Client: An arginine sits on a helix of bacterial RimP, amid the nonpolar side chains where this nanobody is modelled to bind.

The target sequence: MSVEKIANLLRSMLDGTDLELLDLKVLGSKGRTMVYAILDHRLRPVGIGELTKISRRFEDLLDMDQDVPREYALNVTSPGIDHPLTHEWEYAKNVGRKLSVQLVTADDRGTSATSEDKQSPSQVGNPYKKGAGSIEQFETFDGELTEVREGELHFADGRTVPLQQVHEAKVKLPW

The starting nanobody: DVQLVESGGGLVQPGGSLRLSCAASESISSKTETAWYRQGPGEQRELVAVIVYGDNTKYADSVKGRFTISRDNAKNMVYLLMSNLRPEDTAVYYCNRGVLGPWGQGTQVTVSS

How do they meet?

Consultant: Every structure and binding effect here is computed, not measured. Numbering runs sequentially along each chain, without an antibody scheme. That arginine, target Arg57, meets binder Glu33, Tyr37, Asn96 and Val99. The mutations are all in the binder.

Client: How does Leu100 to Ile compare with the start?

Consultant: It falls short in predicted affinity. This CDR3 leucine rests against target Leu19, Glu50, Lys53 and Ile54. Isoleucine keeps only the first two, perhaps because it branches nearer the backbone. The start remains the working design.

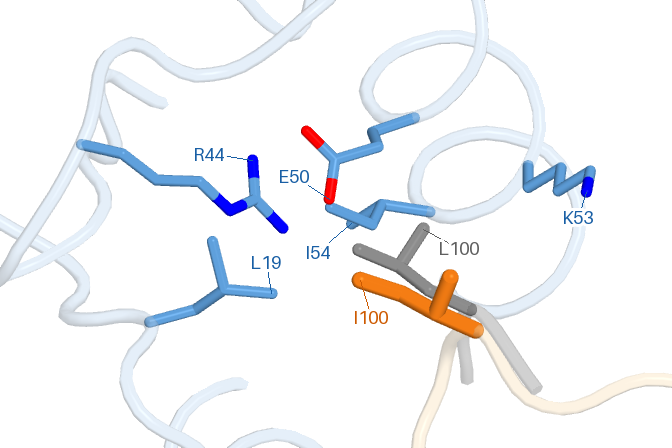
Leu100 to Ile near target Leu19, Glu50, Lys53 and Ile54, with the old side chain gray, the new orange and the target blue. Throughout, dashed lines are the polar contacts of just the one model drawn; only those that persist from model to model count as bonds in the text.

Client: Is Lys31 to Arg with Tyr53 to Ile going to bind worse?

Consultant: No, about equally, by prediction. In CDR1, position 31 trades contact with target Gly16 for a salt bridge to Asp15, which CDR2 position 53 still touches. Neither mutation is kept.

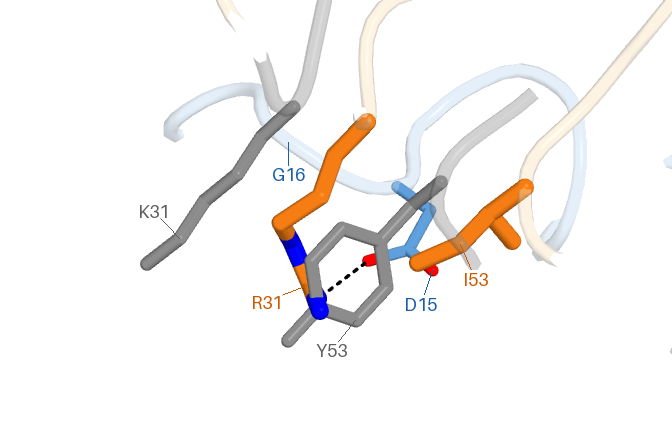
Lys31 to Arg and Tyr53 to Ile beside target Asp15 and Gly16.

Client: What is expected of Glu33 to Lys with Ala35 to Gly?

Consultant: Probably greatly diminished binding, so both are dropped. No reliable pose emerges. Lysine may repel target Arg57, the glutamate's salt-bridge partner, though glycine could also loosen CDR1.

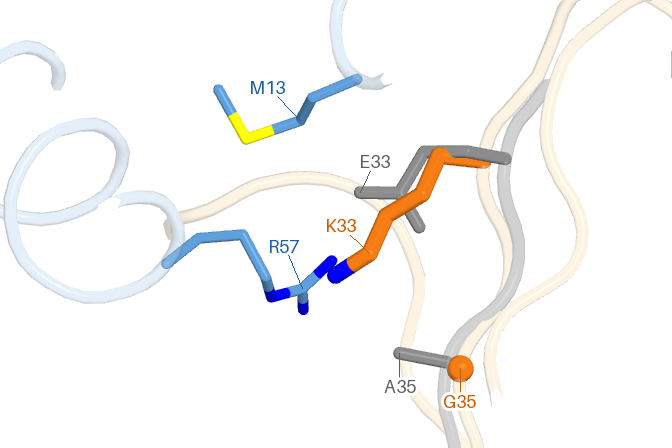
Glu33 to Lys and Ala35 to Gly, overlaid on the earlier pose, near target Met13 and Arg57.

Client: Does Lys31 to His compromise recognition?

Consultant: No, predicted recognition is essentially unaffected. Either side chain lies against target Gly16, and lysine stays.

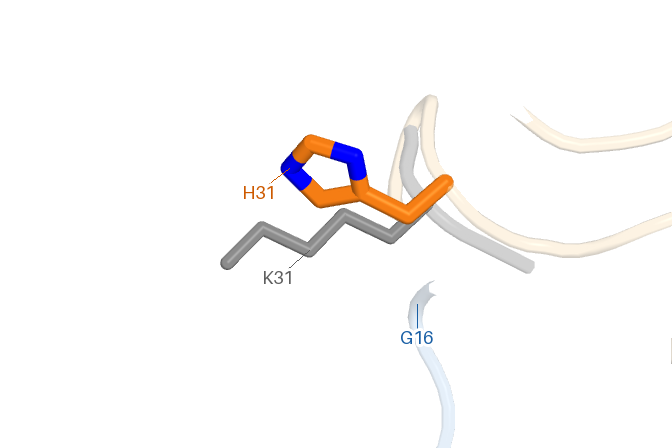
Lys31 to His beside target Gly16.

Client: Does Tyr53 to Asp with Val99 to Ala strengthen binding?

Consultant: No, modelled binding stays about the same. Position 53 lets go of target Asp15 and position 99 loses Met13. New hydrogen bonds from CDR1 to target Asp15 and Ser12 may compensate. The working design stands.

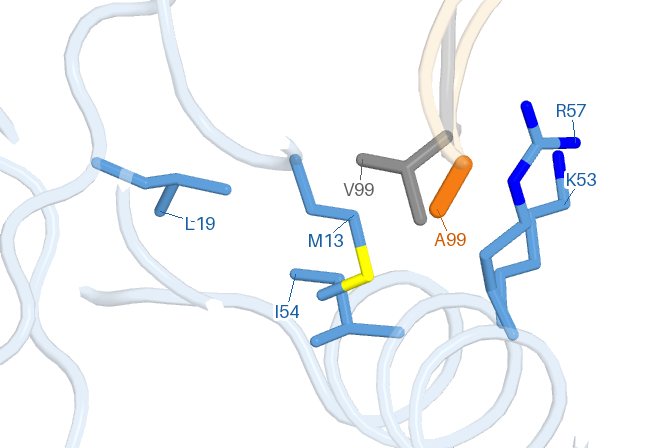
Val99 to Ala near target Met13, Ile54 and Arg57.

Client: How does Tyr53 to Glu with Lys58 to Leu compare?

Consultant: It closely matches the working design in computed affinity and is not adopted. Glutamate only grazes target Ser12, while leucine preserves the lysine's contact with target Leu9.

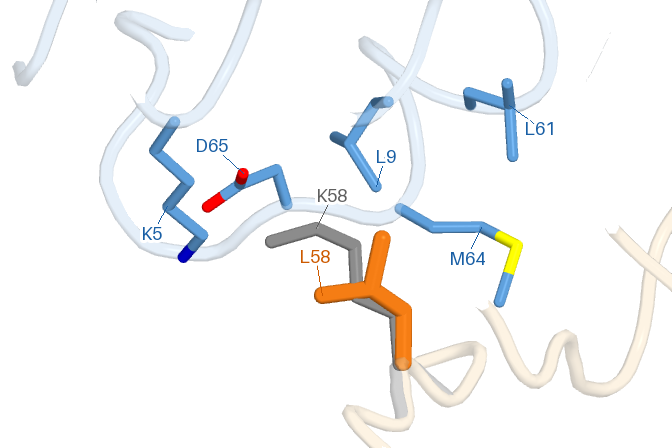
Lys58 to Leu near target Leu9, Leu61 and Met64, with the old binder overlaid on the new pose.

Client: Will Tyr59 to Asn with Leu100 to Arg bind worse?

Consultant: Yes, far worse in prediction, with no dependable pose. Binder Tyr59 hardly reaches the target, so I suspect the charge replacing leucine against target Leu19 and Ile54, but this step cannot separate them.

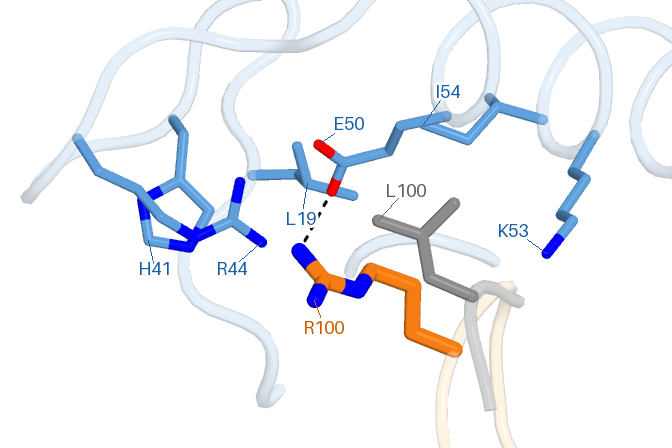
Leu100 to Arg near target Leu19, Glu50, Lys53 and Ile54.

Client: What should I expect from Asn96 to Glu with Gly98 to Val?

Consultant: Probably diminished binding. Glutamate turns a hydrogen bond with target Arg57 into a salt bridge, and valine merely brushes target Gly16 and Thr17. Contacts shift elsewhere, and losses at target Asp60, Ser12 and Leu9 may outweigh the gains.

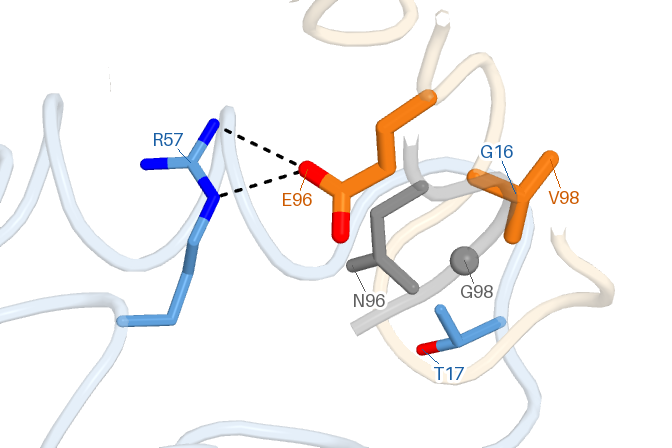
Asn96 to Glu and Gly98 to Val near target Gly16, Thr17 and Arg57.

Client: Does Asn96 to Ser with Leu100 to Arg compromise recognition?

Consultant: Yes, predicted recognition suffers severely, leaving no trustworthy pose. Arginine at 100 is again a suspect, although the asparagine that bonds to target Arg57 is also gone. We still hold the starting design.

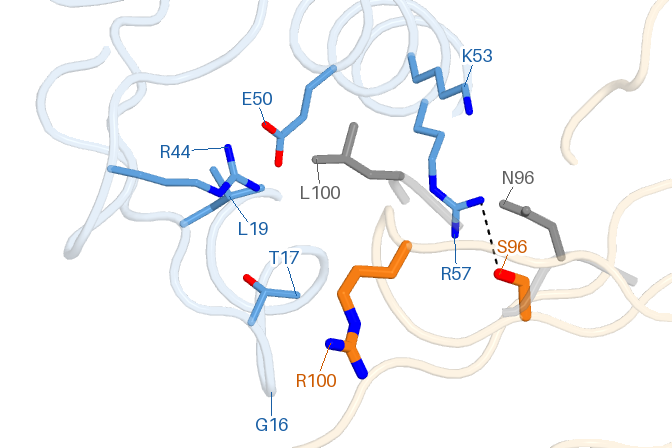
Asn96 to Ser and Leu100 to Arg near target Leu19, Glu50, Lys53 and Arg57.

Client: Does Val52 to Thr with Lys58 to His strengthen binding?

Consultant: Yes, predicted binding strengthens, and both enter the working design. Threonine stays against target Ser12, position 58 moves from target Leu9 to Leu61, and binder Val50 gains target Met13. CDR2 may sit better on this nonpolar patch, though neither mutation earns the credit alone.

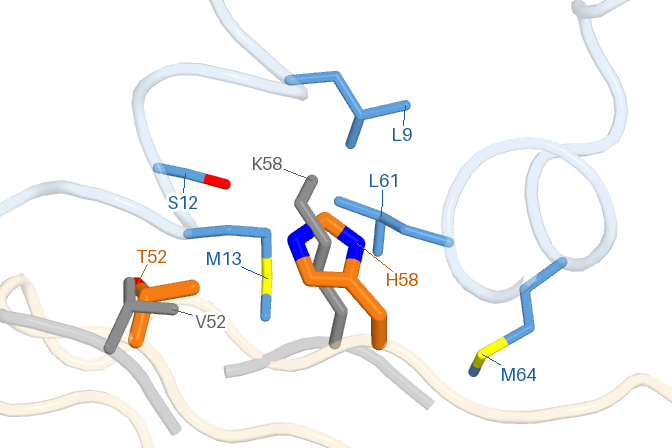
Val52 to Thr and Lys58 to His near target Leu9, Ser12, Met13 and Leu61.

Client: How does Thr52 to Met with Asn96 to Tyr compare with that?

Consultant: It is predicted to outperform it, and both carry forward. The longer methionine spans target Ser12, Met13 and Leu61, while tyrosine lies against Arg57 in place of a hydrogen bond. Binder Val99 gains target Met13 and Leu14, though Val50 loses Met13. More buried nonpolar surface plausibly explains the pair's advantage.

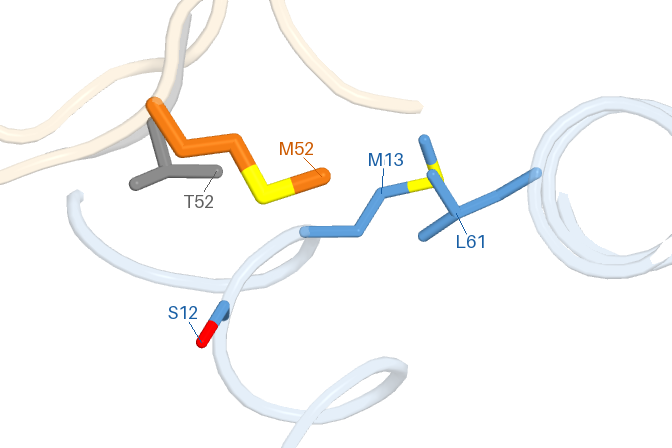
Thr52 to Met beside target Ser12, Met13 and Leu61.

Client: Is Thr32 to His with Tyr53 to Gly going to bind worse?

Consultant: No, about equally in the model. Histidine hydrogen-bonds to the backbone of target Gly16, while glycine gives up target Asp15. The effects may cancel, and neither mutation is retained.

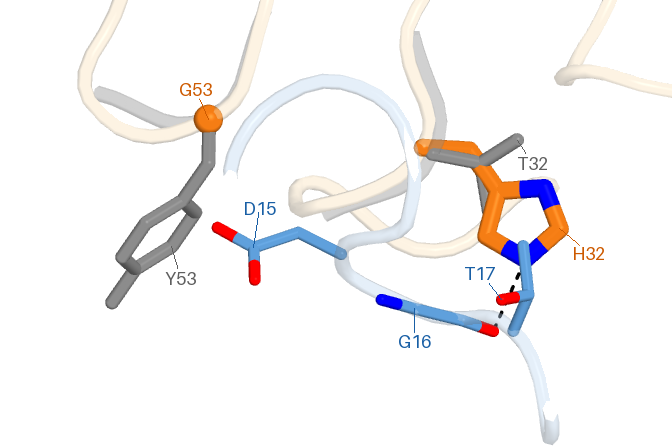
Thr32 to His and Tyr53 to Gly near target Asp15 and Gly16.

Client: What is the expected outcome of Ser29 to Thr with Val99 to Tyr?

Consultant: Probably much weaker binding, and the pose is unresolved. Binder Ser29 is peripheral, whereas Val99 nestles among target Met13, Leu14, Ile54 and Arg57, where a ring may fit poorly. Both are discarded.

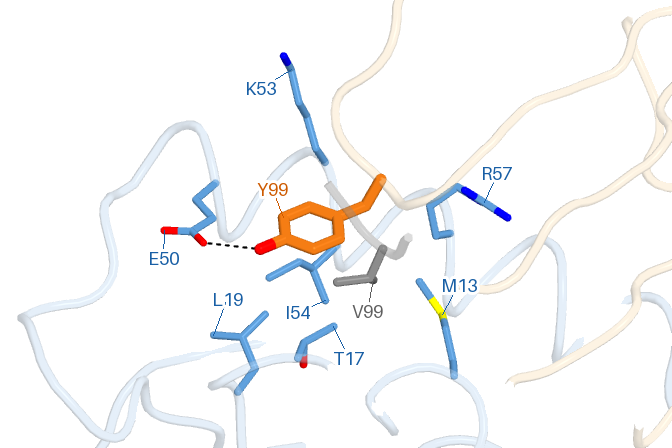
Val99 to Tyr near target Met13, Ile54 and Arg57.

Client: Does Tyr53 to Arg with His58 to Tyr compromise recognition?

Consultant: Yes, computed recognition is compromised. Arginine forms a salt bridge with target Asp15 and tyrosine reaches target Leu9, but binder Gly98 and Val99 lose hold of Arg57, which may cost more.

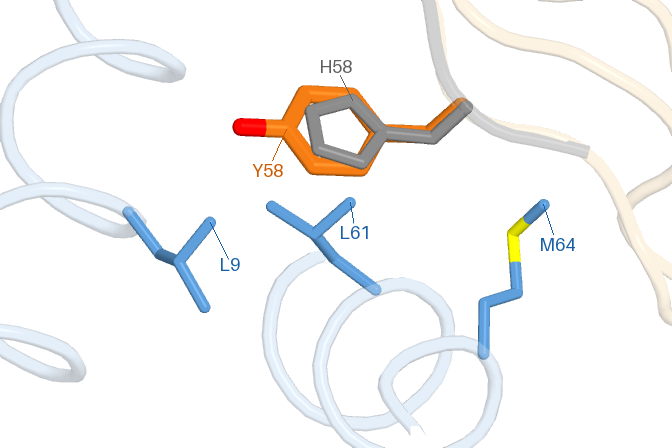
His58 to Tyr near target Leu9, Leu61 and Met64.

Client: Does Tyr53 to Arg with Leu100 to Ile strengthen binding?

Consultant: No, predicted binding gets weaker. Arginine touches target Asp15 without a salt bridge, and isoleucine loses target Ile54, as it does alone in the first step. The working design is unchanged.

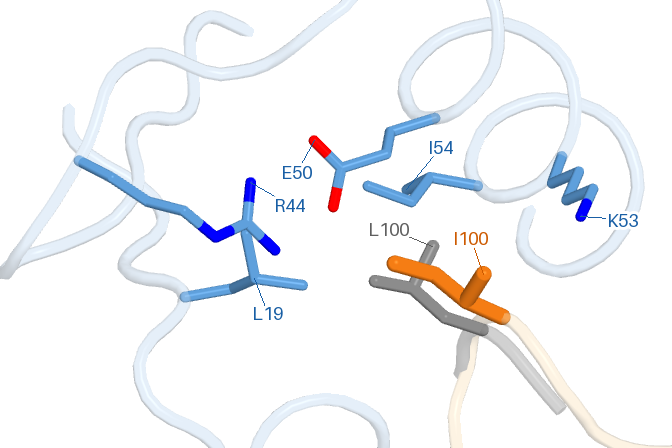
Leu100 to Ile near target Glu50, Lys53 and Ile54.

Client: How does Tyr53 to Trp with Val99 to Trp compare?

Consultant: It falls far short in predicted affinity. Position 53 shifts from target Asp15 to Ser12. Trp99 reaches more residues and hydrogen-bonds to target Glu50, yet binder Tyr37, Met52 and Leu100 each lose packing. Its bulk may displace its neighbours.

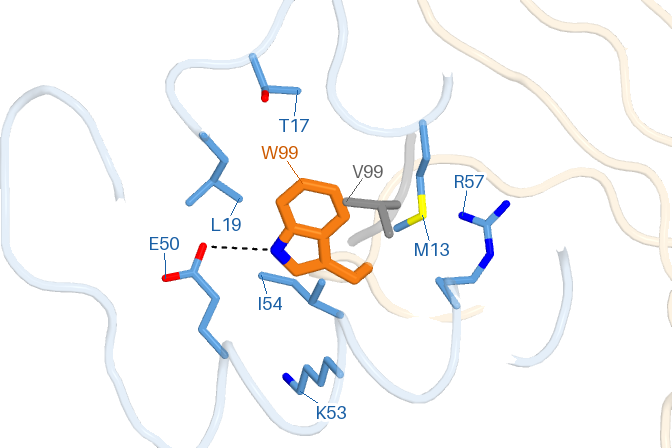
Val99 to Trp near target Met13, Glu50 and Ile54, with the old binder overlaid on the new pose.

Client: Is Glu33 to Thr going to bind worse?

Consultant: No, better by prediction, so it joins the working design. The salt bridge to target Arg57 goes, but threonine keeps contact with target Met13 and hydrogen-bonds to the Ser12 backbone. A short, neutral side chain may suit the spot beside that methionine better than a charge.

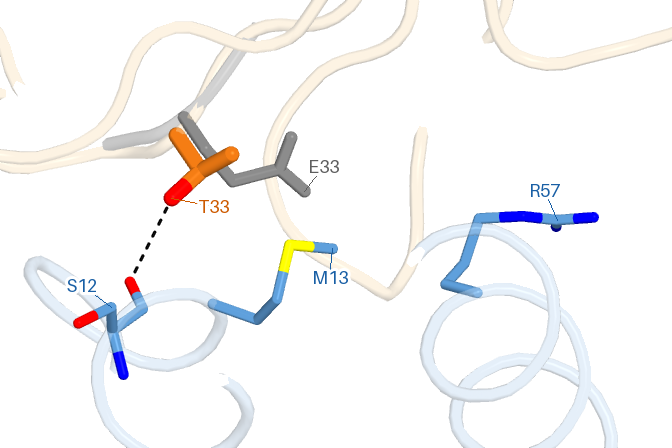
Glu33 to Thr near target Ser12, Met13 and Arg57.

Client: What is expected of Tyr96 to Phe with Gly98 to Arg?

Consultant: Probably sharply diminished binding, without a credible pose. Binder Tyr96 by now hydrogen-bonds to target Arg57. Phenylalanine lacks the hydroxyl, and arginine brings bulk and positive charge nearby, so either could be responsible.

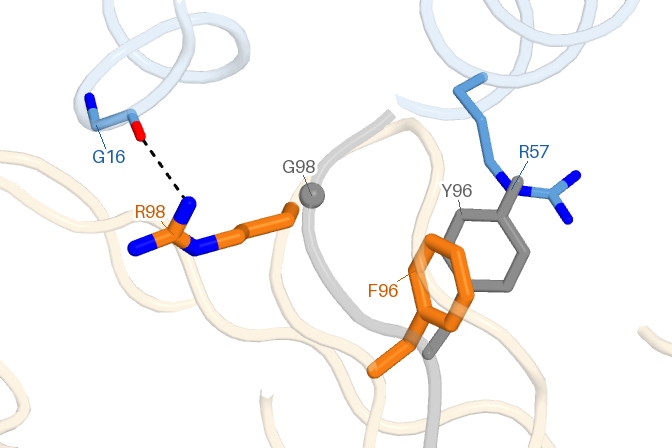
Tyr96 to Phe and Gly98 to Arg near target Gly16 and Arg57.

Client: Which design comes out best?

Consultant: The one carrying Glu33 to Thr, Val52 to Met, Lys58 to His and Asn96 to Tyr. It is predicted to bind far better than the start, with moderate confidence in its interface.

Its sequence: DVQLVESGGGLVQPGGSLRLSCAASESISSKTTTAWYRQGPGEQRELVAVIMYGDNTHYADSVKGRFTISRDNAKNMVYLLMSNLRPEDTAVYYCYRGVLGPWGQGTQVTVSS

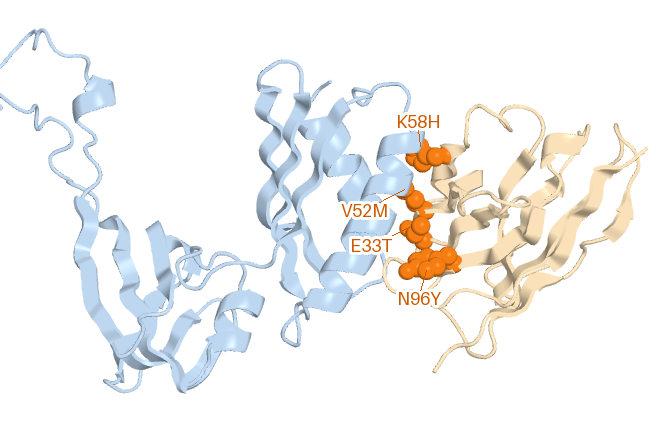
The final complex, with the target pale blue, the binder pale orange and side chains that differ from the start as orange spheres.

Client: So what does this target want from a binder?

Consultant: The predictions favor nonpolar side chains of fitting size: Met52 across target Met13 and Leu61, a compact Val99 against target Met13, Leu14 and Ile54, and Leu100 against target Leu19 and Ile54. They favor neutral hydrogen bonders too, with Tyr37 and Tyr96 at target Arg57 and Thr33 at the target's Ser12 backbone. Support for Met52 and Tyr96 comes from paired mutations, and Tyr37 is never varied.

Binder positions 31 and 53 look fairly tolerant, but salt bridges from them to target Asp15 bring no evident gain. Avoid isoleucine at 100 and, judging from paired mutations, arginine there, aromatic rings at 99, and positive charge at 33 or 98, near target Arg57.